# Mutating a minibinder against ABHD10

The target is the mitochondrial palmitoyl-protein thioesterase ABHD10.

Target sequence: MENTLVFIHGLESTSQGTKAQYFKKNFPQMIIEDYTDDFKTRMRKLEGILDGKDHLILVGSSFGGLMAAQFALDHEKRVTKLILIAPALTIEGFESAVKQKLQIPVILYHGMKDDVVDPYAVKKIAEKAFNHLEHHLVDDNHPLNNVFPHLPWSKLLCSE

Starting binder sequence: MVDFHAYPNGFTRREAFSQMALLAMRGEVTARQQERLRALIREAHRGDRKVTVAEFQRIMASQ

A model of the two together, with the target as the first chain:
């Protein structure tokens, strides 16, 4: 059964950003779209793009990580795996929206030098929200400029 | 709405991002304002300085 790969960029980026271009080059089948405007509008677009799709592997960065996590909470049966890069889970409203722990595999990468989203605050929230959390704190900044291209994406973007 | 009185000396990168993200969560910022805030936060970071209250307010007063 084939997984559908999705990348969701953050507030500081677009579908033309460094991470998006990496995925376009190395995984041309990946769904990568532009998200603008407020959270509700962004989520509505994501819902529309993914309508009728399942076996999803979602990759979300920063605010896009928040979007991916929220989508997985709302549509858990359709999501095979969640991969989060420096996710903005500290934004008011996310933690209280978690009614039950997400049961799918969640892999989270965060730079220990992240001066935008606090990696330790995110870790605490993620431990409450995700039952099968694989958490990686790496020596990098918020965008993971050094580590991101060397992550094992072929393995990560596979259900096994 | 941003409570500018809570940030009398301006916004660190973390604080400015958090406010921009909260505004986006609440639907209190347009796509154009987000673009301008993103550029401002990047510029301030490059200059190793805080985003000033006046700079943030100016963007929020625009379309």
């Amino acid at each position: 059964m084939e997984n559908t790969l999705v990348f969701i960029h953050g507030l500081e980026s677009t579908s033309q950003g460094t991470k998006a271009q990496y995925f376009k080059k190395n995984f041309p089948q990946m769904i990568i779209e532009d998200y603008t405007d407020d959270f509700k509008t962004r989520m509505r677009k994501l819902e529309g793009i993914l309508d009728g799709k399942d076996h999803l592997i979602l990759v979300g960065s920063s605010f896009g990580g928040l979007m991916a996590a929220q989508f997985a909470l709302d549509h858990e049966k359709r999501v095979t795996k969640l991969i989060l890069i420096a996710p903005a889970l500290t934004i008011e409203g996310f933690e209280s929206a978690v009614k039950q722990k997400l049961q799918i595999p969640v892999i989270l990468y965060h730079g220990m030098k992240d001066d935008v989203v606090d990696p330790y605050a995110v870790k605490k929230i993620a431990e409450k929200a995700f039952n099968h959390l694989e958490h990686h704190l790496v020596d990098d900044n918020h965008p993971l400029n050094n580590v991101f291209p060397h992550l094992p994406w072929s393995k990560l973007l596979c259900s096994e | 709405m941003v409570d500018f009185h809570a940030y009398p000396n301006g916004f660190t990168r973390r604080e400015a991002f958090s406010q921009m993200a909260l505004l986006a969560m609440r639907g209190e910022v347009t796509a154009r304002q987000q673009e301008r805030l993103r550029a401002l936060i990047r510029e301030a970071h490059r200059g190793d300085r805080k985003v000033t209250v006046a700079e943030f307010q100016r963007i929020m007063a625009s379309q």

Nothing here is measured; all structures and effects on binding are computed predictions.

## 1. Arg14 to Trp

The starting binder, which is the first baseline, is changed by Arg14 to Trp. What follows for predicted binding is severe impairment.

Arg14, in the binder's first helix, hydrogen-bonds to the backbone of target Asp114 and lies against Asp115, Val116 and Asp118. A flexible cation suits this acidic loop. With tryptophan the binder cannot be placed reliably, plausibly because a rigid, neutral ring matches neither the loop's charge nor its shape. Arg14 stays.

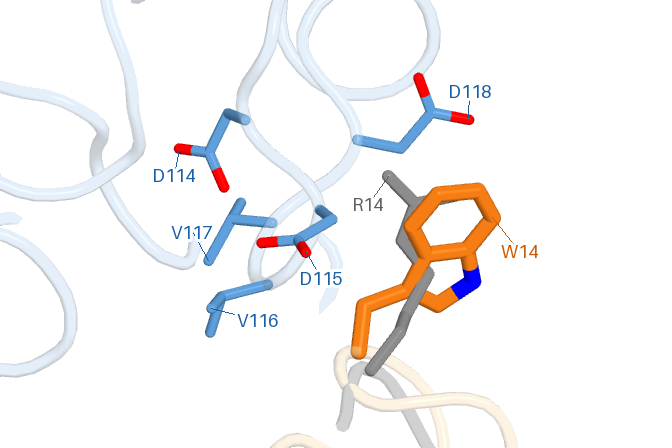
Arg14 to Trp beside target Asp114 through Asp118, with the old side chain gray, the new one orange and target residues blue. In every panel, a dashed line is a polar contact in that particular model; the text follows the consensus of the predictions, so the two can differ.

## 2. Ala24 to Val

Ala24 to Val, applied to the baseline, is predicted to yield a far tighter binder.

Alanine at this first-helix position offers only a main-chain hydrogen bond with target Phe39. Valine keeps that bond and adds contact with target Leu11, Asp38 and Phe63. Its two extra methyl groups appear to fill a largely hydrophobic space that alanine leaves open. This design becomes the baseline.

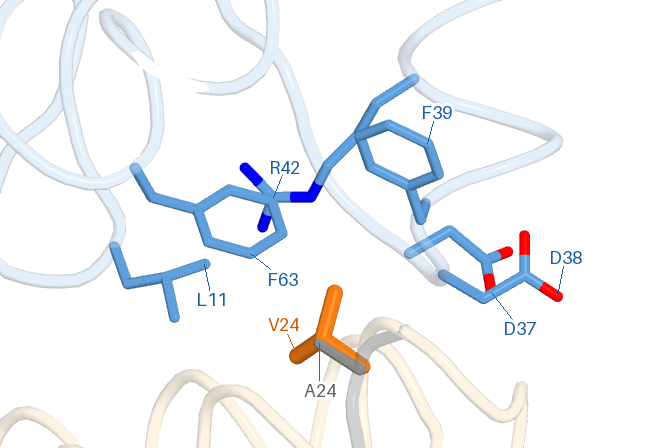
Ala24 to Val among target Leu11, Asp38, Phe39 and Phe63.

## 3. Met25 to Gln and Arg26 to Leu

The mutations are Met25 to Gln and Arg26 to Leu. The binder's modelled hold on the target is much looser.

Near the end of the first helix, Met25 rests against target Phe39, Phe63 and Ile91, while Arg26 forms a salt bridge with target Glu92. The pair puts a polar amide at a hydrophobic patch and removes a complementary charge. Either could be responsible, and no dependable model of the complex emerges. Both are discarded.

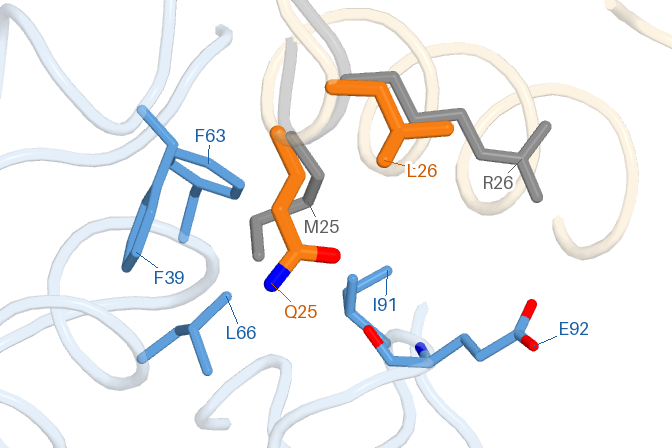
Met25 to Gln and Arg26 to Leu near target Phe39, Phe63, Ile91 and Glu92.

## 4. Arg13 to Ala and Val24 to Leu

Binding is computed for Arg13 to Ala with Val24 to Leu, which hurts it greatly.

Arg13, in the first helix, forms salt bridges with target Glu12 and Asp115 and leans on Val116. Alanine loses both bridges and only grazes the target, although binder His45 gains a hydrogen bond to target Asp115. Leu24 keeps all of valine's partners. The lost charge is the visible cost, but a poorer fit by leucine cannot be excluded. The baseline stands.

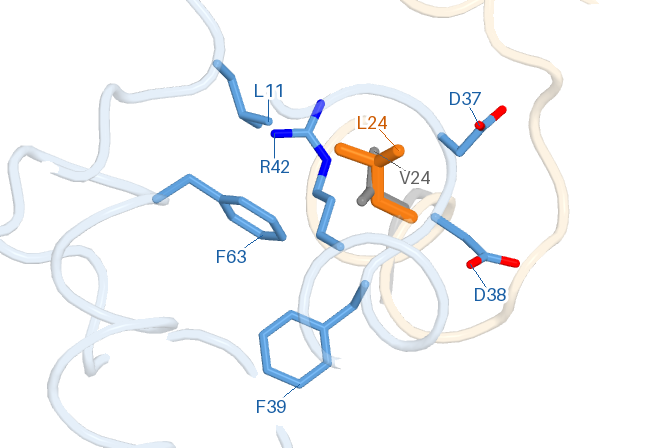
Val24 to Leu among target Leu11, Asp38, Phe39 and Phe63.

## 5. Arg26 to Pro

The binder is changed by Arg26 to Pro, and a large impairment of predicted binding follows.

The salt bridge with target Glu92 disappears, and proline merely brushes target Asp38. Binder Phe17 also loses contact with target Leu11 and Ala88, as does binder Leu22 with Glu92. Proline lacks the amide hydrogen that a helix uses, so local distortion may compound the loss of charge. Arg26 is retained.

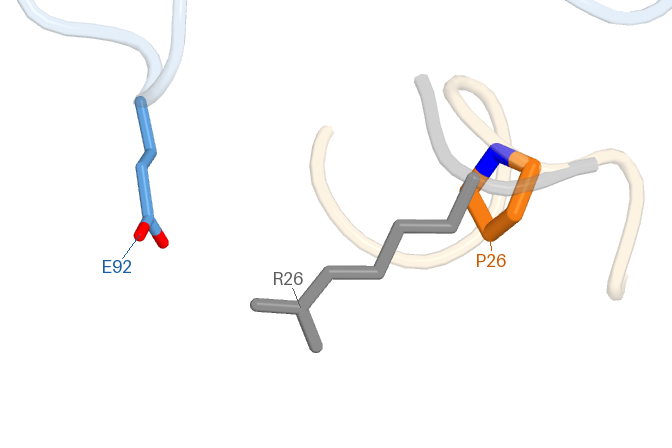
Arg26 to Pro beside target Glu92.

## 6. Ala21 to Ile and Val24 to Ile

Ala21 to Ile and Val24 to Ile, applied together, are expected to yield a far looser binder.

These binder residues lie one helical turn apart. Ala21 touches target Phe63 and Ile91, and Val24 shares Phe63. Enlarging both may overfill a snug region, but the new complex is too uncertain to confirm crowding or locate it. Neither mutation is kept.

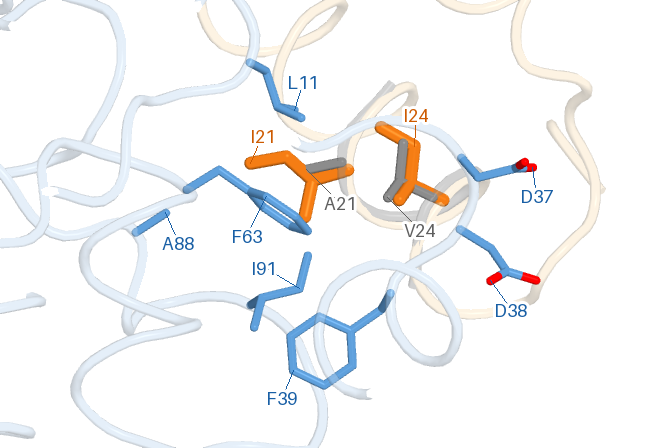
Ala21 to Ile and Val24 to Ile near target Leu11, Phe39, Phe63 and Ile91.

## 7. Arg14 to Lys and Leu22 to Glu

The mutations are Arg14 to Lys and Leu22 to Glu. The predicted hold on the target is about the same.

Lys14 remains against target Val116 and Asp118 but gives up the hydrogen bonds to Asp114 and Asp115. In the same helix, Glu22 keeps leucine's contact with target Glu92, bonds to its backbone and reaches Ile91, at the price of bringing two negative charges together. Binder Arg42 loses its bond to the backbone of target Glu12. Gains and losses may cancel, and the baseline is unchanged.

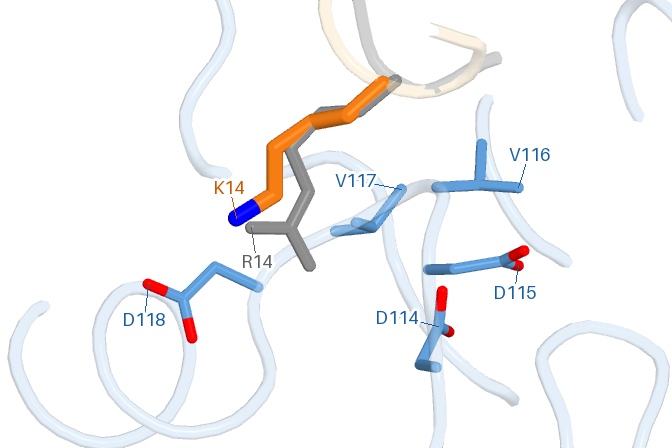
Arg14 to Lys beside target Asp114 through Asp118.

## 8. Val24 to Met and His45 to Phe

Binding is modelled for Val24 to Met with His45 to Phe, which hurts it severely.

Met24 keeps valine's contacts and extends to target Arg42, while binder Phe17 and Leu22 lose contact with target Glu12 and Glu92, respectively. Position 45, in the binder's second helix, scarcely meets target Asp115 with either side chain. The longer methionine may displace the first helix, though the two mutations' effects cannot be separated. Both are dropped.

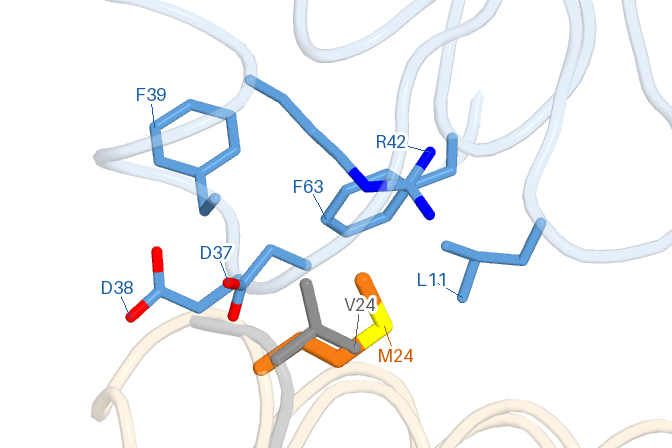
Val24 to Met among target Leu11, Asp38, Arg42 and Phe63.

## 9. Ala31 to Ile and Arg38 to Lys

The binder's second helix is changed by Ala31 to Ile and Arg38 to Lys. What follows for predicted binding is enhancement.

Ala31 hardly reaches target Thr36 and Asp37, whereas isoleucine settles against Asp37. Lys38 preserves arginine's contact with target Glu12 and adds a hydrogen bond to the backbone of Leu11. Elsewhere, binder Arg14 and Phe17 lose packing with target Asp115 and Ala88, respectively, and binder Arg42 loses its bond to Glu12. The gains seem to outweigh these losses, and both mutations enter the baseline, with neither credited alone.

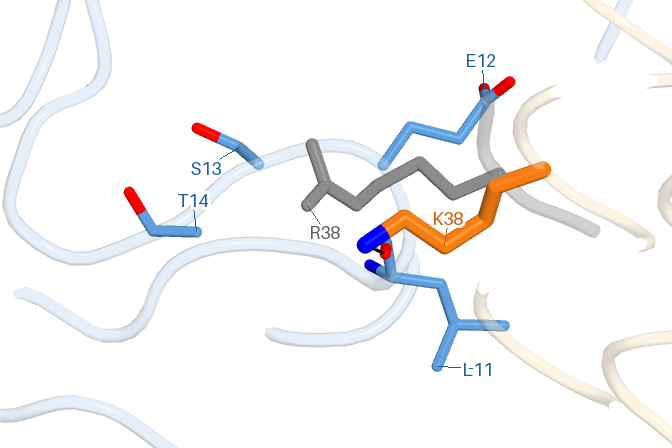
Arg38 to Lys beside target Leu11, Glu12, Ser13 and Thr14.

## 10. Met25 to Ser

Met25 to Ser, applied to the baseline, yields a much looser binder in the prediction.

Methionine spans target Phe39, Phe63, Leu66 and Ile91. Serine retains packing only with Phe63 and makes a main-chain hydrogen bond with Phe39. Binder Val24 loses its own bond to Phe39, along with its contacts with target Asp38 and Phe63. A new salt bridge from binder Arg14 to target Asp118 does not compensate. The long nonpolar side chain apparently both covers the patch and seats its neighbour, and Met25 stays.

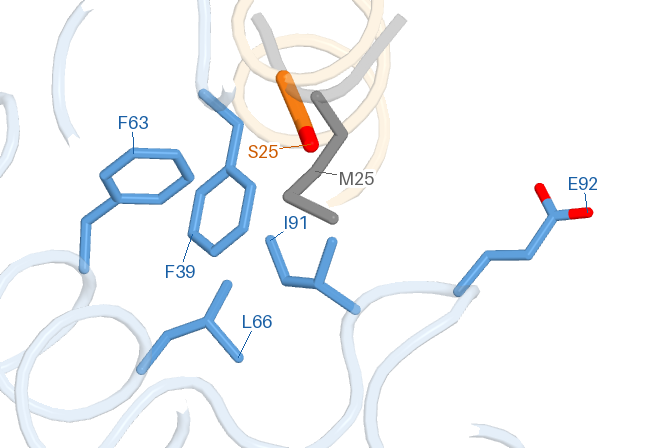
Met25 to Ser near target Phe39, Phe63, Leu66 and Ile91.

## 11. Leu22 to Gln and Arg42 to Gln

The mutations are Leu22 to Gln and Arg42 to Gln. The binder's computed hold on the target is tighter.

In this baseline Leu22 only skims target Ile91 and Glu92. Glutamine lies against Glu92, where a neutral polar group is a reasonable match. Binder Arg42, in the second helix, has no lasting partner, and its replacement just grazes target Glu12. Binder Lys38 loses its hydrogen bond to target Leu11. These modest shifts only partly explain the gain. Both mutations are carried forward.

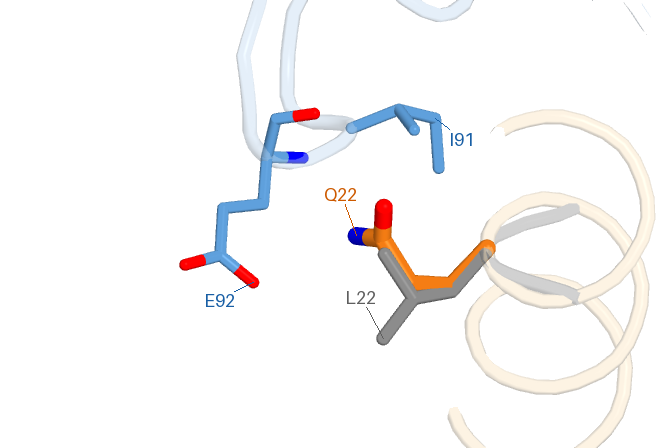
Leu22 to Gln beside target Ile91 and Glu92.

## 12. Arg36 to Gln

Binding is predicted for Arg36 to Gln, which neither helps nor hurts it appreciably.

Neither side chain at this second-helix position makes a persistent contact with the target, so the charge presumably contributes little to recognition. The baseline keeps Arg36.

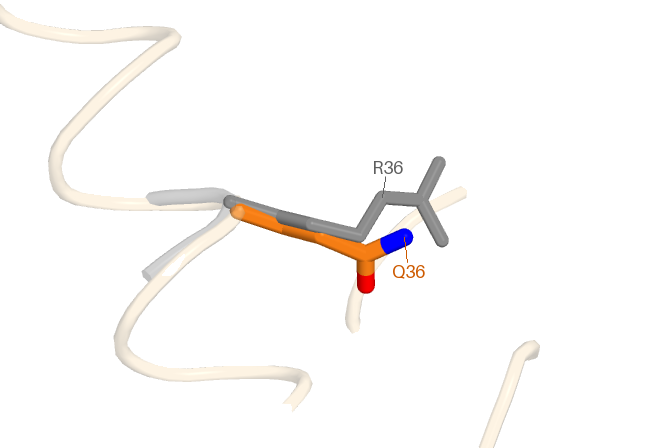
Arg36 to Gln, with no target residue near enough to be drawn.

## 13. Arg13 to Lys and Arg26 to Tyr

The binder is changed by Arg13 to Lys and Arg26 to Tyr. The expected result for binding is severe impairment.

Lys13 preserves the salt bridge with target Asp115 and the contact with Val116. Tyr26 exchanges the salt bridge with target Glu92 for a hydrogen bond to its backbone. Binder Phe17 and Gln22 gain contact with target Glu12 and Ile91, respectively. The missing ion pair is the likelier cause, although lysine is not tested alone. Neither mutation is adopted.

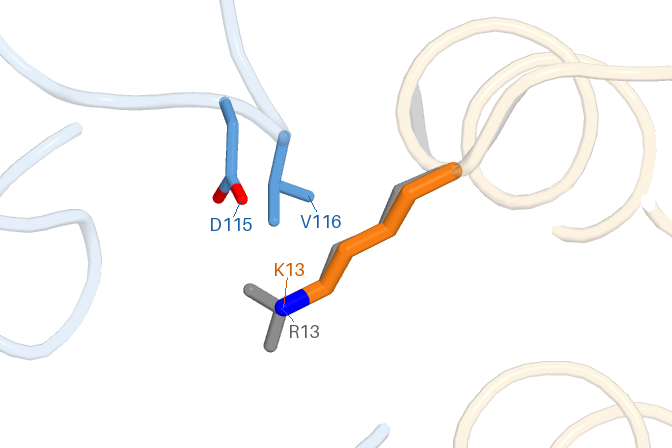
Arg13 to Lys beside target Asp115 and Val116.

## 14. Arg13 to His and His45 to Arg

Arg13 to His and His45 to Arg, applied together, are predicted to yield a looser binder.

The shorter, mostly neutral His13 makes only glancing contact with the target, and Arg45 takes over the salt bridge with target Asp115. Binder Arg14 trades its main-chain bond with Asp115 for packing, while Phe17 gains contact with target Glu12. Supplying the charge from the second helix seems an incomplete substitute, perhaps because Arg13 also covers target Val116. The baseline is kept.

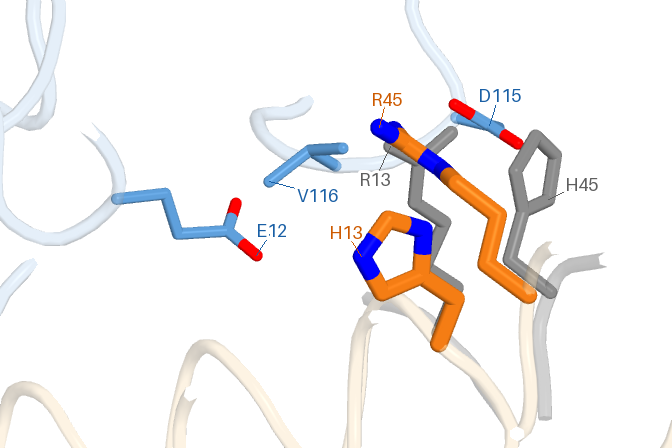
Arg13 to His and His45 to Arg near target Glu12, Asp115 and Val116.

## 15. Gly27 to Phe and Ile31 to Leu

The mutations are Gly27 to Phe and Ile31 to Leu. The modelled hold on the target is far looser.

Gly27, in the loop after the first helix, barely reaches target Asp38, whereas phenylalanine lies against it. Leu31 contacts target Thr36 in place of Asp37. The contacts do not account for so large a loss; the turn may need glycine's flexibility, or isoleucine's shape may matter. Both mutations are set aside.

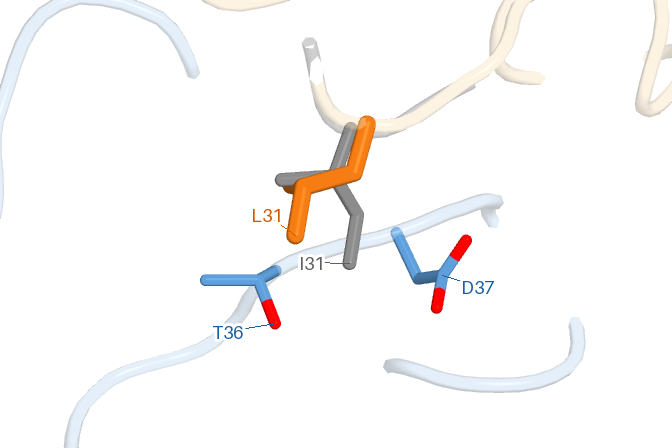
Ile31 to Leu beside target Thr36 and Asp37.

## 16. Gln22 to Tyr and Ile31 to Met

Binding is computed for Gln22 to Tyr with Ile31 to Met, which hurts it.

Each position keeps its partner, Tyr22 meeting target Glu92 and Met31 meeting target Asp37. Binder Phe17 gains contact with target Glu12, but Arg26 loses its salt bridge with Glu92. The bulky tyrosine may disturb that pairing, though methionine could also contribute. The baseline remains.

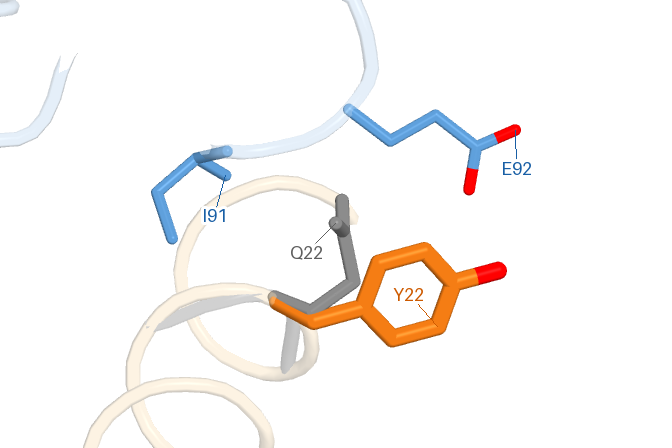
Gln22 to Tyr beside target Ile91 and Glu92.

## The resulting binder

Design 11 is the best overall, carrying Leu22 to Gln, Ala24 to Val, Ala31 to Ile, Arg38 to Lys and Arg42 to Gln. It is predicted to bind far better than the starting binder, and its interface is modelled with confidence.

Final binder sequence: MVDFHAYPNGFTRREAFSQMAQLVMRGEVTIRQQERLKALIQEAHRGDRKVTVAEFQRIMASQ

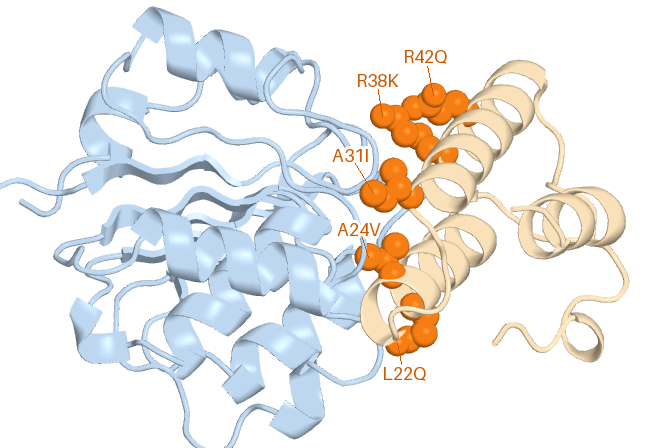
The whole final complex, with the target pale blue, the binder pale orange and side chains that differ from the start as orange spheres.

## What the target favors

The predictions favor a closely fitted nonpolar face on the binder's first helix. Phe17 and Met20 cover target Leu11, while Ala21, Val24 and Met25 together meet target Phe39, Phe63, Leu66 and Ile91. Single mutations support valine over alanine at position 24 and methionine over serine at 25.

Around this core, they favor positive charges facing the target's acidic loops: binder Arg13 at Asp115, Arg14 between Asp114 and Asp118, and Arg26 at Glu92. Paired mutations also support a neutral, polar Gln22 beside target Glu92 and a branched Ile31 against target Asp37. Binder Lys38 rests on target Glu12, and Gln34, never varied, hydrogen-bonds to target Asp37 and Arg42.

The predictions disfavor tryptophan at binder position 14, a small polar residue at 25 and proline at 26. With less certainty, because those mutations come in pairs, they also argue against enlarging Ala21, Val24 or Gly27 and against replacing Arg13.